# Case study: a minibinder for a bacterial abasic site processing protein

A loop tryptophan, with its broad indole ring, stands out among the many lysines of the binding site on this bacterial abasic site processing protein. The partner is a helical minibinder of 94 residues. Nothing here has been assayed: all structures and effects on binding are computed predictions.

Target sequence: MCFHNSLSVTAQDLEHRYKAKFDNNKNFKPIFHGNAFNFIKLPVITNKNVNEIVEFNWGLIPHWVKNADDAKKIKTNTLNAKSETVFEKPSFRNSIKNKRCIIPSTGFFEWQYISKNKIPYFIFIKEIKVFSFAGIWEEWTNTSTGEIHKTFSILTTKANPLMEKIHNIKKRMPVILNSEDEIKWLTNDINEKNILAFCKPYPENKMQAYTVSKLISSKTEDSNKIEVLNKFNYQNNNVQLLF

Starting binder: MSEEEREEVERNFPFFPELIGLLKKARGNLKKFKKYLRKYMDFLGGGDWDEEELQILFQLALESFRRALRESGEEVDDMTDEEVVARYYRLERQ

Co-folded model of the target and the binder:
């Protein structure tokens, strides 16, 4: 599962990487730790305009939701979408057909469970500073206020061998696109079979991970700071981490 | 899930009445209610749950019941989660 993203680059870095204009580029700050459970805004690029970077809230609100109270409840269920069932689930089936996006990332966090310990890792792509998750989006209007909410979900797939060792409880990972597939993913009118063909596990030999401190899960300190990316060694002569 | 079931959810989803239905199925038992709520949210779209996200889901559902009990005149501030779901179940049977 991907609930903890990092995008520790400038808006200009994103504009160059994606050949796209970021309207809010003057206000965007690097995100060292973006927590999905705060339903944060992240930069995305949608199939509606591949030349534009926009900010959507994490936690997809389906178009059929009736009111804001229902939206608040359902978005906790829509932070991620299993690609294996995305065409069938009421929350996602409309979006996957015609509302696809990519979510830029410099890496993400996940926990390994070993005995009584919950060990956090930072996972990233070798040789690629900024890579893309595959996602879906929706536009929901609160009919009481007229406010328009633009939201997204990150697609997931089965873990590769690296992520199977790290995310050992659920053995899931985000769908990560090859760079050459990013625009293809955003192409209109692709069929279900071809959409699902993008949703395969990213090769583990192109990925790398290291352990980080428990700052990432702090209840008392803001984890959205550069120190959250620092390597932290849990291993000693008498303790060995799985992977 | 059938296409008809997906369409029915899309047309008729008022979330709080669904919570009441799950509570009735659980007969006011908190552990059964949590089990049924998890299954229902999984039916809607869920999947890659961890304990943190499940706790948020359960707290939102329990807050909905606490709100409804307050509106009916009940004193809820000292109730446990078990007492909340049991009390609301009793109220629904009246």
């Amino acid at each position: 599962m991907c609930f903890h993203n990092s995008l520790s680059v400038t808006a200009q870095d994103l504009e160059h990487r994606y050949k796209a204009k970021f309207d809010n580029n003057k206000n965007f700050k690097p995100i060292f730790h973006g927590n999905a459970f705060n339903f944060i805004k992240l930069p995305v690029i949608t199939n509606k305009n591949v030349n534009e970077i926009v900010e959507f809230n994490w936690g997809l609100i389906p178009h059929w939701v009736k009111n804001a109270d229902d939206a608040k409840k359902i978005k906790t269920n829509t932070l991620n979408a299993k690609s294996e069932t995305v065409f069938e689930k009421p929350s996602f089936r409309n979006s996957i057909k015609n509302k696809r996006c990519i979510i830029p990332s410099t890496g993400f966090f996940e926990w390994q469970y070993i005995s009584k310990n919950k060990i956090p890792y930072f996972i990233f792509i070798k040789e690629i500073k900024v890579f893309s998750f595959a996602g879906i989006w929706e536009e929901w209007t609160n009919t009481s206020t007229g406010e328009i909410h633009k939201t997204f979900s990150i697609l997931t797939t089965k873990a590769n061998p690296l992520m199977e060792k790290i995310h050992n409880i659920k053995k899931r990972m985000p769908v990560i696109l090859n760079s050459e597939d990013e625009i293809k993913w955003l192409t209109n009118d692709i069929n279900e079979k071809n959409i699902l063909a993008f949703c395969k596990p990213y090769p583990e030999n192109k990925m790398q991970a290291y352990t980080v401190s428990k700052l990432i899960s702090s209840k008392t300190e803001d984890s959205n700071k550069i120190e959250v990316l620092n390597k932290f060694n849990y291993q000693n002569n008498n303790v060995q981490l799985l992977f | 899930m059938s296409e008809e079931e997906r369409e029915e959810v899309e047309r008729n989803f008022p979330f709080f009445p669904e919570l009441i239905g799950l509570l009735k199925k659980a007969r006011g038992n908190l552990k059964k209610f949590k089990k049924y709520l998890r299954k229902y949210m999984d039916f809607l779209g869920g999947g890659d749950w961890d304990e943190e996200e499940l706790q948020i889901l359960f707290q939102l559902a329990l807050e909905s019941f606490r709100r409804a009990l307050r509106e009916s005149g009940e004193e809820v501030d000292d109730m446990t989660d078990e007492e909340v779901v049991a009390r609301y179940y009793r109220l629904e049977r009246q």

The binder's first helix lies against target W64, P90 and R93, and its second meets D70 and K73. The third helix and the following loop reach target N77, S91 and R172, while the fourth runs past F3, F37 and T76. Every swap is made in the binder, and each design is compared with the parent sequence, the best one so far.

## E52D+E53D

Both swaps shorten a glutamate in the fourth helix. Binder E53 rests against target F3 and F37, while E52 has no lasting contact. E52D+E53D — predicted effect: unfavorable for binding.

The model cannot place this design with confidence. Aspartate has less reach toward the rings and suits a helix less well, either of which could matter. The parent sequence stays.

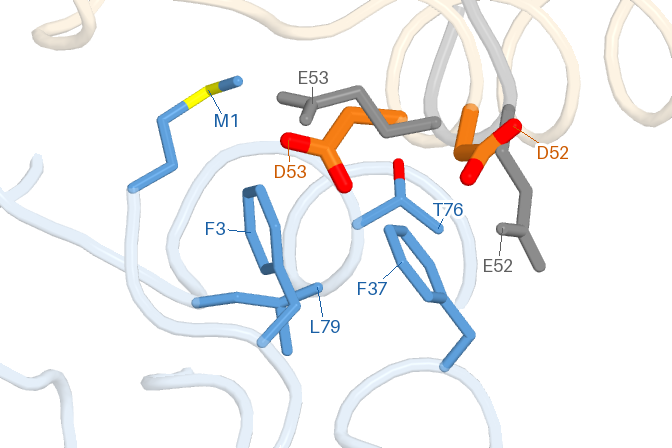
E52D+E53D laid onto the parent's pose near target F3, F37 and T76, with old side chains gray, new ones orange and target residues blue. Throughout, dashed lines are the polar contacts of just the one model drawn; some don't hold up in repeat predictions, and the text doesn't count them.

## R6L+E53Q

Binder R6, in the first helix, hydrogen-bonds to the backbone of target E88 and touches P90 and the like-charged R93. E53 lies on target F3 and F37. What is modeled in this case is R6L+E53Q, and it appears to enhance binding.

L6 keeps the contacts with target P90 and R93 without the charge. Q53 stays on the rings and adds a hydrogen bond to the backbone of target T76, as its amide can donate where a carboxylate cannot. Either swap may account for the gain, and both enter the parent sequence.

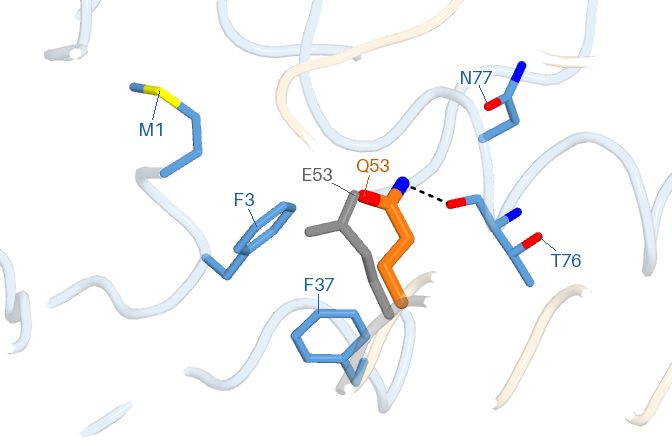
E53Q among target F3, F37, T76 and N77.

## E3R+D42L

Binder E3, in the first helix, forms a salt bridge with target R93. The backbone of D42, in the third, hydrogen-bonds to target K89. The E3R+D42L change is predicted to hurt binding severely.

No reliable pose emerges, and the pair is dropped. Both swaps remove an acid near a basic target residue, and R3 would plausibly repel R93 as well.

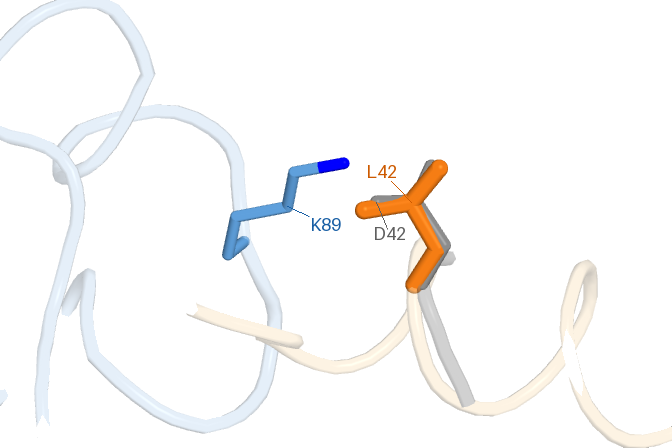
D42L beside target K89.

## F13P+L60V

Binder F13, in the loop after the first helix, nestles against target W64, D70 and I74. L60, in the fourth helix, lies along target K72 and K73. It seems that F13P+L60V, placed in the parent sequence, is unfavorable to predicted binding.

V60 still reaches both lysines, but P13 has no lasting contact, and binder D48 loses its hydrogen bond to target T156. Removal of the aromatic ring is the likelier cause, though it is not tested alone. Neither swap is kept.

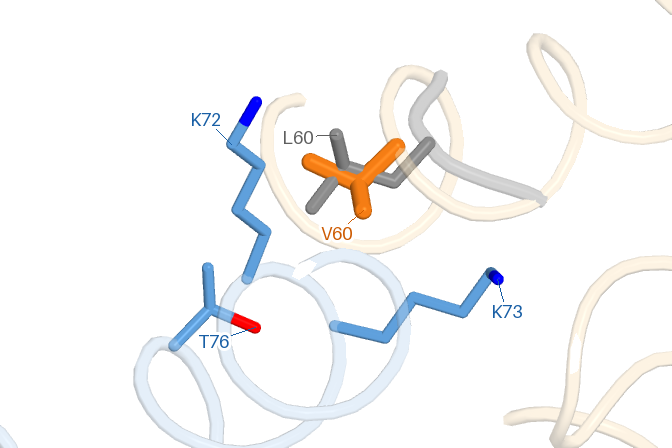
L60V near target K72, K73 and T76.

## F15K+D42E

Binder F15, in the second helix, covers target D70 and K73, and D42 bonds through its backbone to target K89. F15K+D42E — predicted effect: unfavorable for binding.

E42 preserves the backbone bond. K15 gives up the phenylalanine's contacts and sits near target K66, a like charge. Binder E10 loses its hold on target W64 and R93, and new contacts from binder F16, L44 and L57 apparently do not compensate. The parent sequence is unchanged.

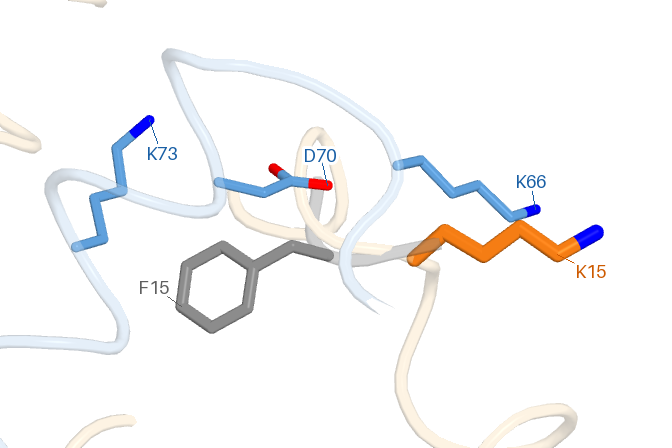
F15K with target K66, D70 and K73.

## N12Y+L57K

Binder N12, in the first helix, has no persistent partner, and L57, in the fourth, grazes target T76. What is modeled here is N12Y+L57K, and it appears to impair binding greatly.

The pose becomes uncertain and the design is set aside. A lysine so near target K73 may be repelled, but the bulky tyrosine could also be responsible.

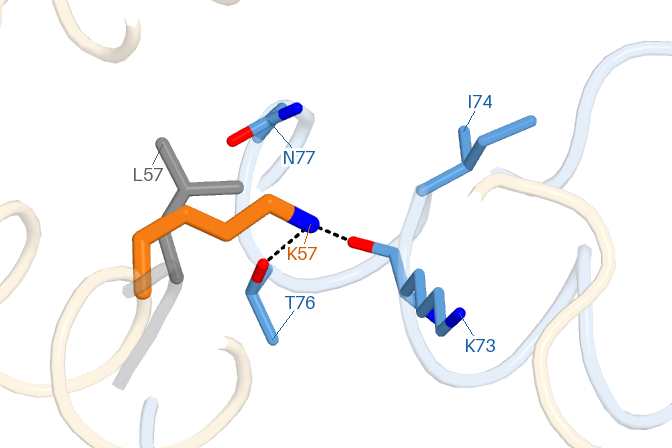
L57K near target K73, I74, T76 and N77.

## S64L

Binder S64, in the fourth helix, hydrogen-bonds to target K73. The S64L change is computed to hurt binding badly.

The model finds no dependable placement. Leucine cannot make the hydroxyl's bond and needs more room, which suggests that a small polar side chain suits this spot. Serine stays.

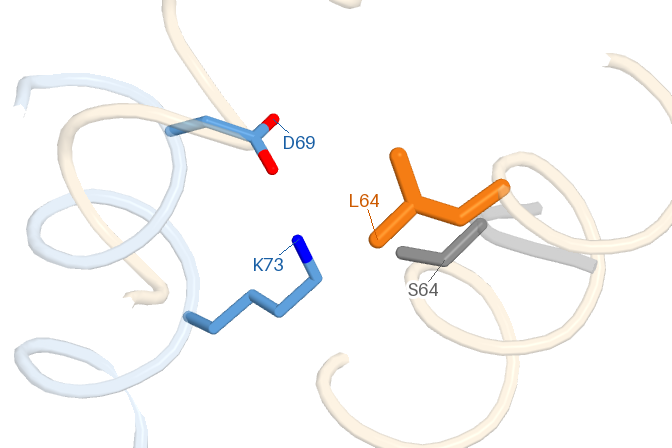
S64L laid onto the parent's pose beside target D69 and K73.

## P14S

Binder P14 sits in the loop between the first two helices, with no stable contact of its own. It seems that P14S is highly favorable to predicted binding.

S14 only brushes target D70, but its neighbors gain: the backbone of binder F13 hydrogen-bonds to target K66, and binder E10 reaches target P90. Releasing the proline's constraint probably lets the loop settle against the target. P14S joins the parent sequence.

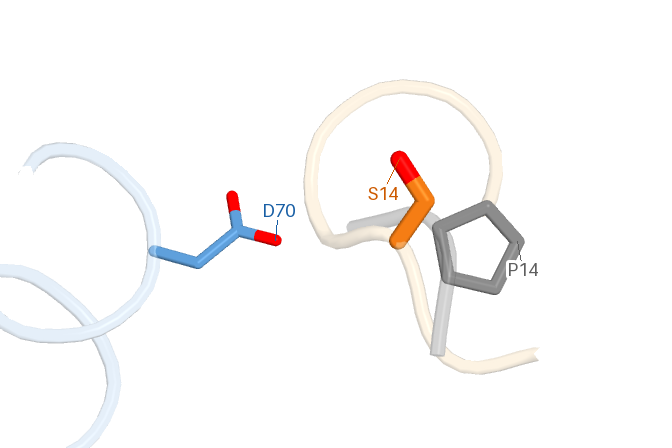
P14S beside target D70.

## M41N

Binder M41, in the third helix, leans on target N77 and hydrogen-bonds to it through the backbone. M41N — predicted effect: strongly unfavorable for binding.

The complex is no longer modeled with confidence. Asparagine offers less nonpolar surface and is a poorer helix former, so it may fail to hold this backbone in place. It is not retained.

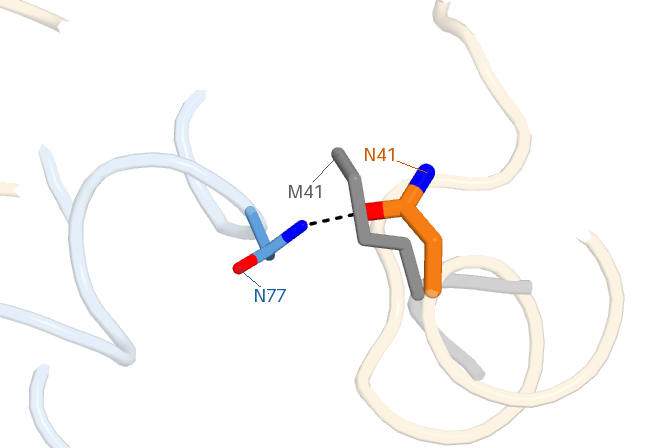
M41N next to target N77.

## F15M+M41Y

Binder F15 now touches target D70, K73 and I74, with a backbone hydrogen bond to D70. M41 meets target N77 as before. What is modeled in this case is F15M+M41Y, and it appears to enhance binding.

Both new residues keep those contacts, and the differences arise nearby. Binder D42 gains a salt bridge to target K89, W49 a hydrogen bond to target N77, and L57 firmer contact with target T76, while binder D50 leaves target F37. The pair may seat the binder better, though the credit cannot be divided. Both swaps are carried forward.

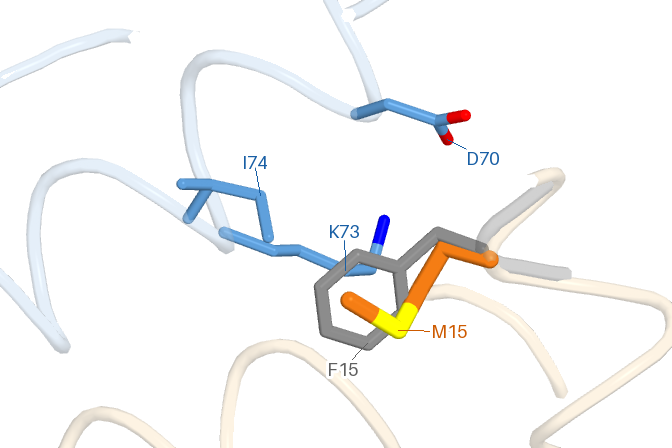
F15M against target D70, K73 and I74.

## M15N+F43Y

Binder M15 spans target D70, K73 and I74, and F43, in the third helix, rests on target P90. The M15N+F43Y change is expected to hurt binding greatly.

N15 hydrogen-bonds to target K73 but loses D70 and I74, and Y43 only skims K89 and P90. Binder F13 also slips off target I74, and L60 off K72. The new polar bond seems a poor exchange for so much packing, and the parent sequence stands.

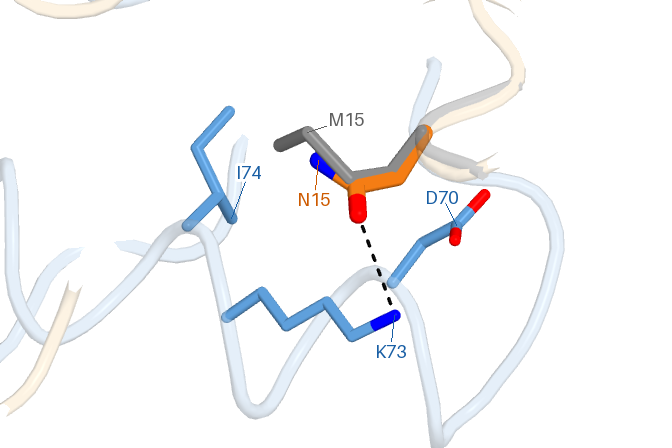
M15N near target D70, K73 and I74.

## D42A

Binder D42 holds target K89 by a salt bridge and a backbone hydrogen bond. It seems that D42A is inconsequential for predicted binding.

A42 loses the bridge and keeps the backbone bond, so the charge pair appears to be worth little. This also points toward E3R in the earlier E3R+D42L result, although leucine is bulkier than alanine. D42 remains in the parent sequence.

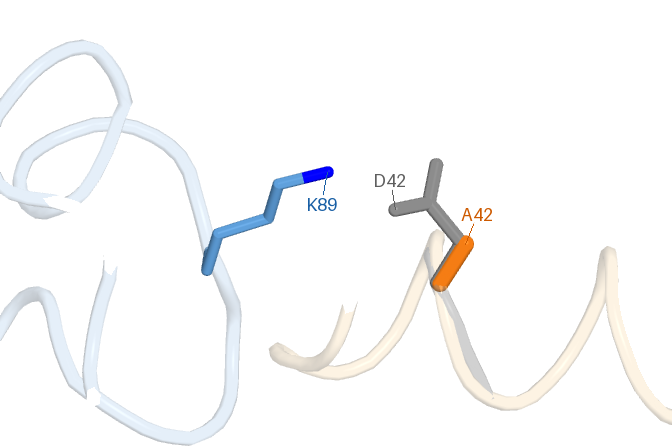
D42A beside target K89.

## W49Q+Q53M

Binder W49, in the loop before the fourth helix, hydrogen-bonds to target N77. Q53 touches target F3 and F37 and bonds to the backbone of T76. W49Q+Q53M — predicted effect: strongly unfavorable for binding.

Q49 still bonds to target N77. M53 contacts target F37, F39, T76 and L79, but leaves F3 and cannot make the backbone bond. Elsewhere some packing is gained, while binder R11 loses its bond to target K66 and I56 its contact with F37. The missing amide at 53 or ring at 49 may shift the whole binder. Both swaps are discarded.

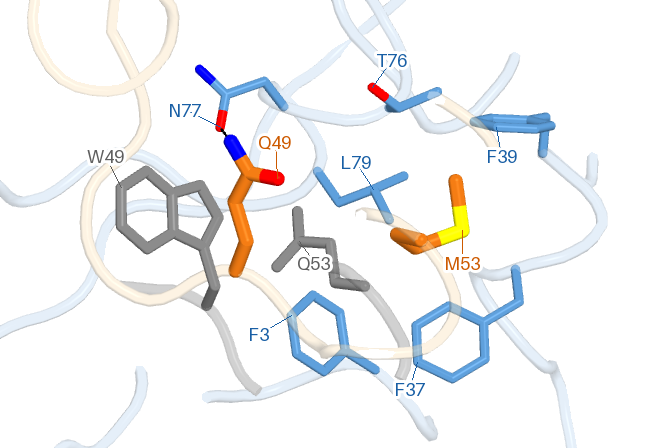
W49Q+Q53M among target F3, F37, F39, T76, N77 and L79.

## K39M+Q55D

Binder K39, in the third helix, and Q55, in the fourth, make no sustained contact with the target. What is modeled here is K39M+Q55D, and it appears to leave binding essentially unaffected.

The new residues also stay clear of the target, which probably explains the tolerance. The parent sequence is kept.

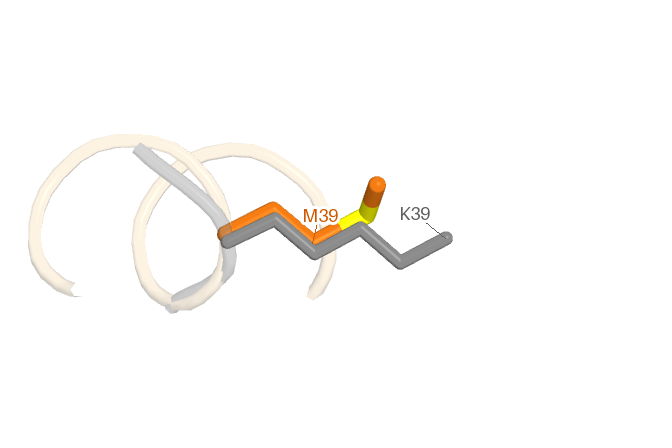
K39M, with no target residue close enough to be drawn.

## E3M+L19D

Binder E3 pairs with target R93, and L19, in the second helix, lightly touches target K73. The E3M+L19D change is predicted to hurt binding severely.

M3 merely grazes target R93 and K97. D19 forms a salt bridge with target K73, but binder F13, D42 and W49 lose polar links to target K66, K89 and N77, respectively. Losing the acid at 3 may be costly, or a charge at 19 may disturb the binder's own packing. Neither swap is adopted.

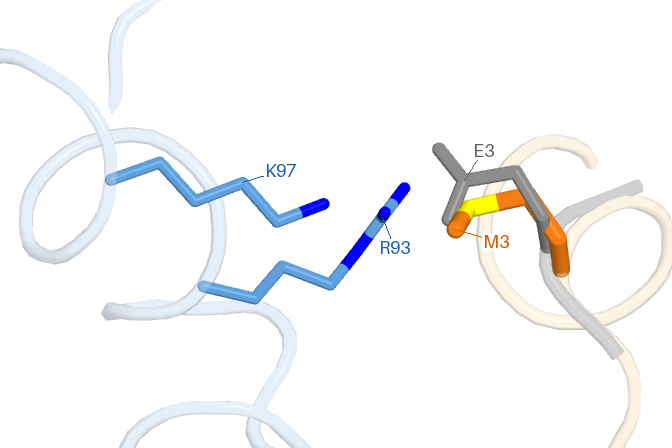
E3M near target R93 and K97.

## L6R+F43E

Binder L6 lies on target P90 and R93, and F43 also meets P90. It seems that L6R+F43E, placed in the parent sequence, is unfavorable to predicted binding.

The restored R6 finds no lasting partner, and E43 only brushes target K89 and P90. Binder E3 loses its bridge to target R93, and F13 its contact with target D70. Charged side chains seem a poor cover for the proline, and the parent sequence stays.

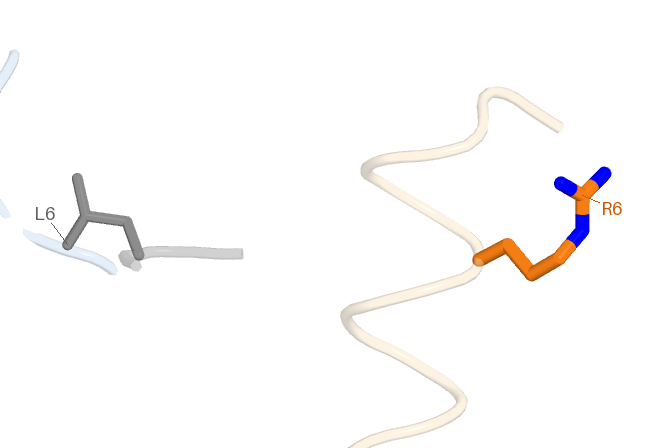
L6R with the old binder laid onto the new pose, and no target residue close enough to be drawn.

## E10R+L44H

Binder E10, in the first helix, touches target W64 and P90 and forms a salt bridge with R93. L44, in the third, hydrogen-bonds through its backbone to target S91. E10R+L44H — predicted effect: strongly unfavorable for binding.

No trustworthy pose results, and the pair is dropped. R10 would turn attraction to target R93 into repulsion, while histidine could displace the backbone at 44. The two effects cannot be separated.

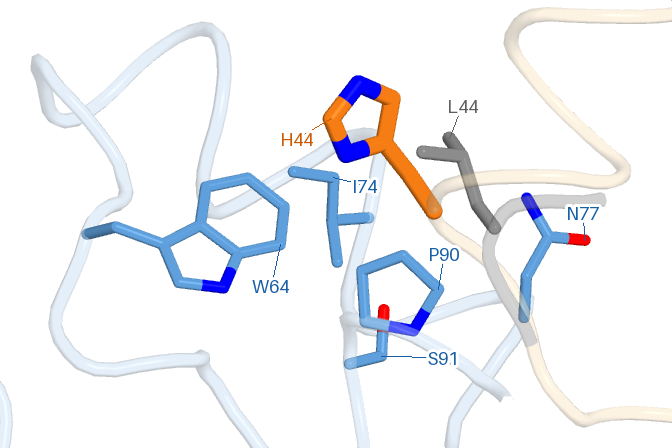
L44H among target W64, I74, N77, P90 and S91.

## What this target wants from a binder

The best design carries R6L+P14S+F15M+M41Y+E53Q. It has a confidently modeled interface and is predicted to bind far better than the start.

Final binder: MSEEELEEVERNFSMFPELIGLLKKARGNLKKFKKYLRKYYDFLGGGDWDEEQLQILFQLALESFRRALRESGEEVDDMTDEEVVARYYRLERQ

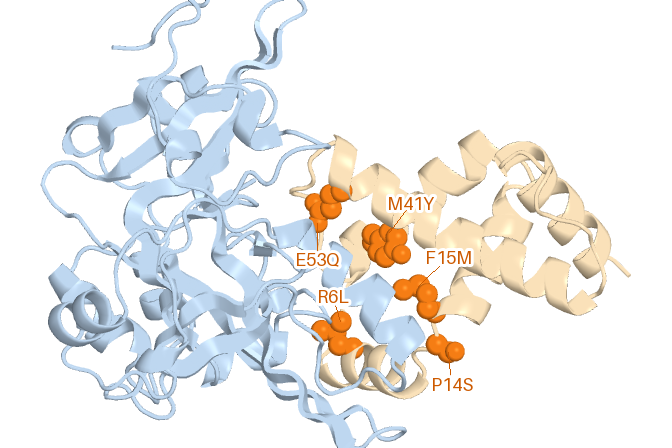
The final complex, with the target pale blue, the binder pale orange and the side chains that differ from the start as orange spheres.

Around target P90 and R93, the predictions favor acids at binder positions 3 and 10, with nonpolar cover from L6 and F43. Along target W64 to I74, they favor an aromatic ring at 13, serine over proline at 14, and a sizeable nonpolar residue such as methionine at 15. Target K73 is suited by a small hydrogen-bonding side chain at 64.

Target N77 is best served by a large residue at 41, such as tyrosine, with W49 alongside. Glutamine at 53 both meets the target's phenylalanines and bonds to the T76 backbone. Binder L44 and D48 also hold target S91 and R172, though L44 is never changed alone and D48 not at all. Positions 39 and 55 tolerate change, and the charge at 42 appears dispensable.

The predictions argue against positive charges facing the target's lysines and arginines, asparagine at 15 or 41, leucine at 64, and trading established packing for an isolated polar bond. The evidence is clearest at 14, 41, 42 and 64, where swaps are made singly; the other preferences are inferred from pairs.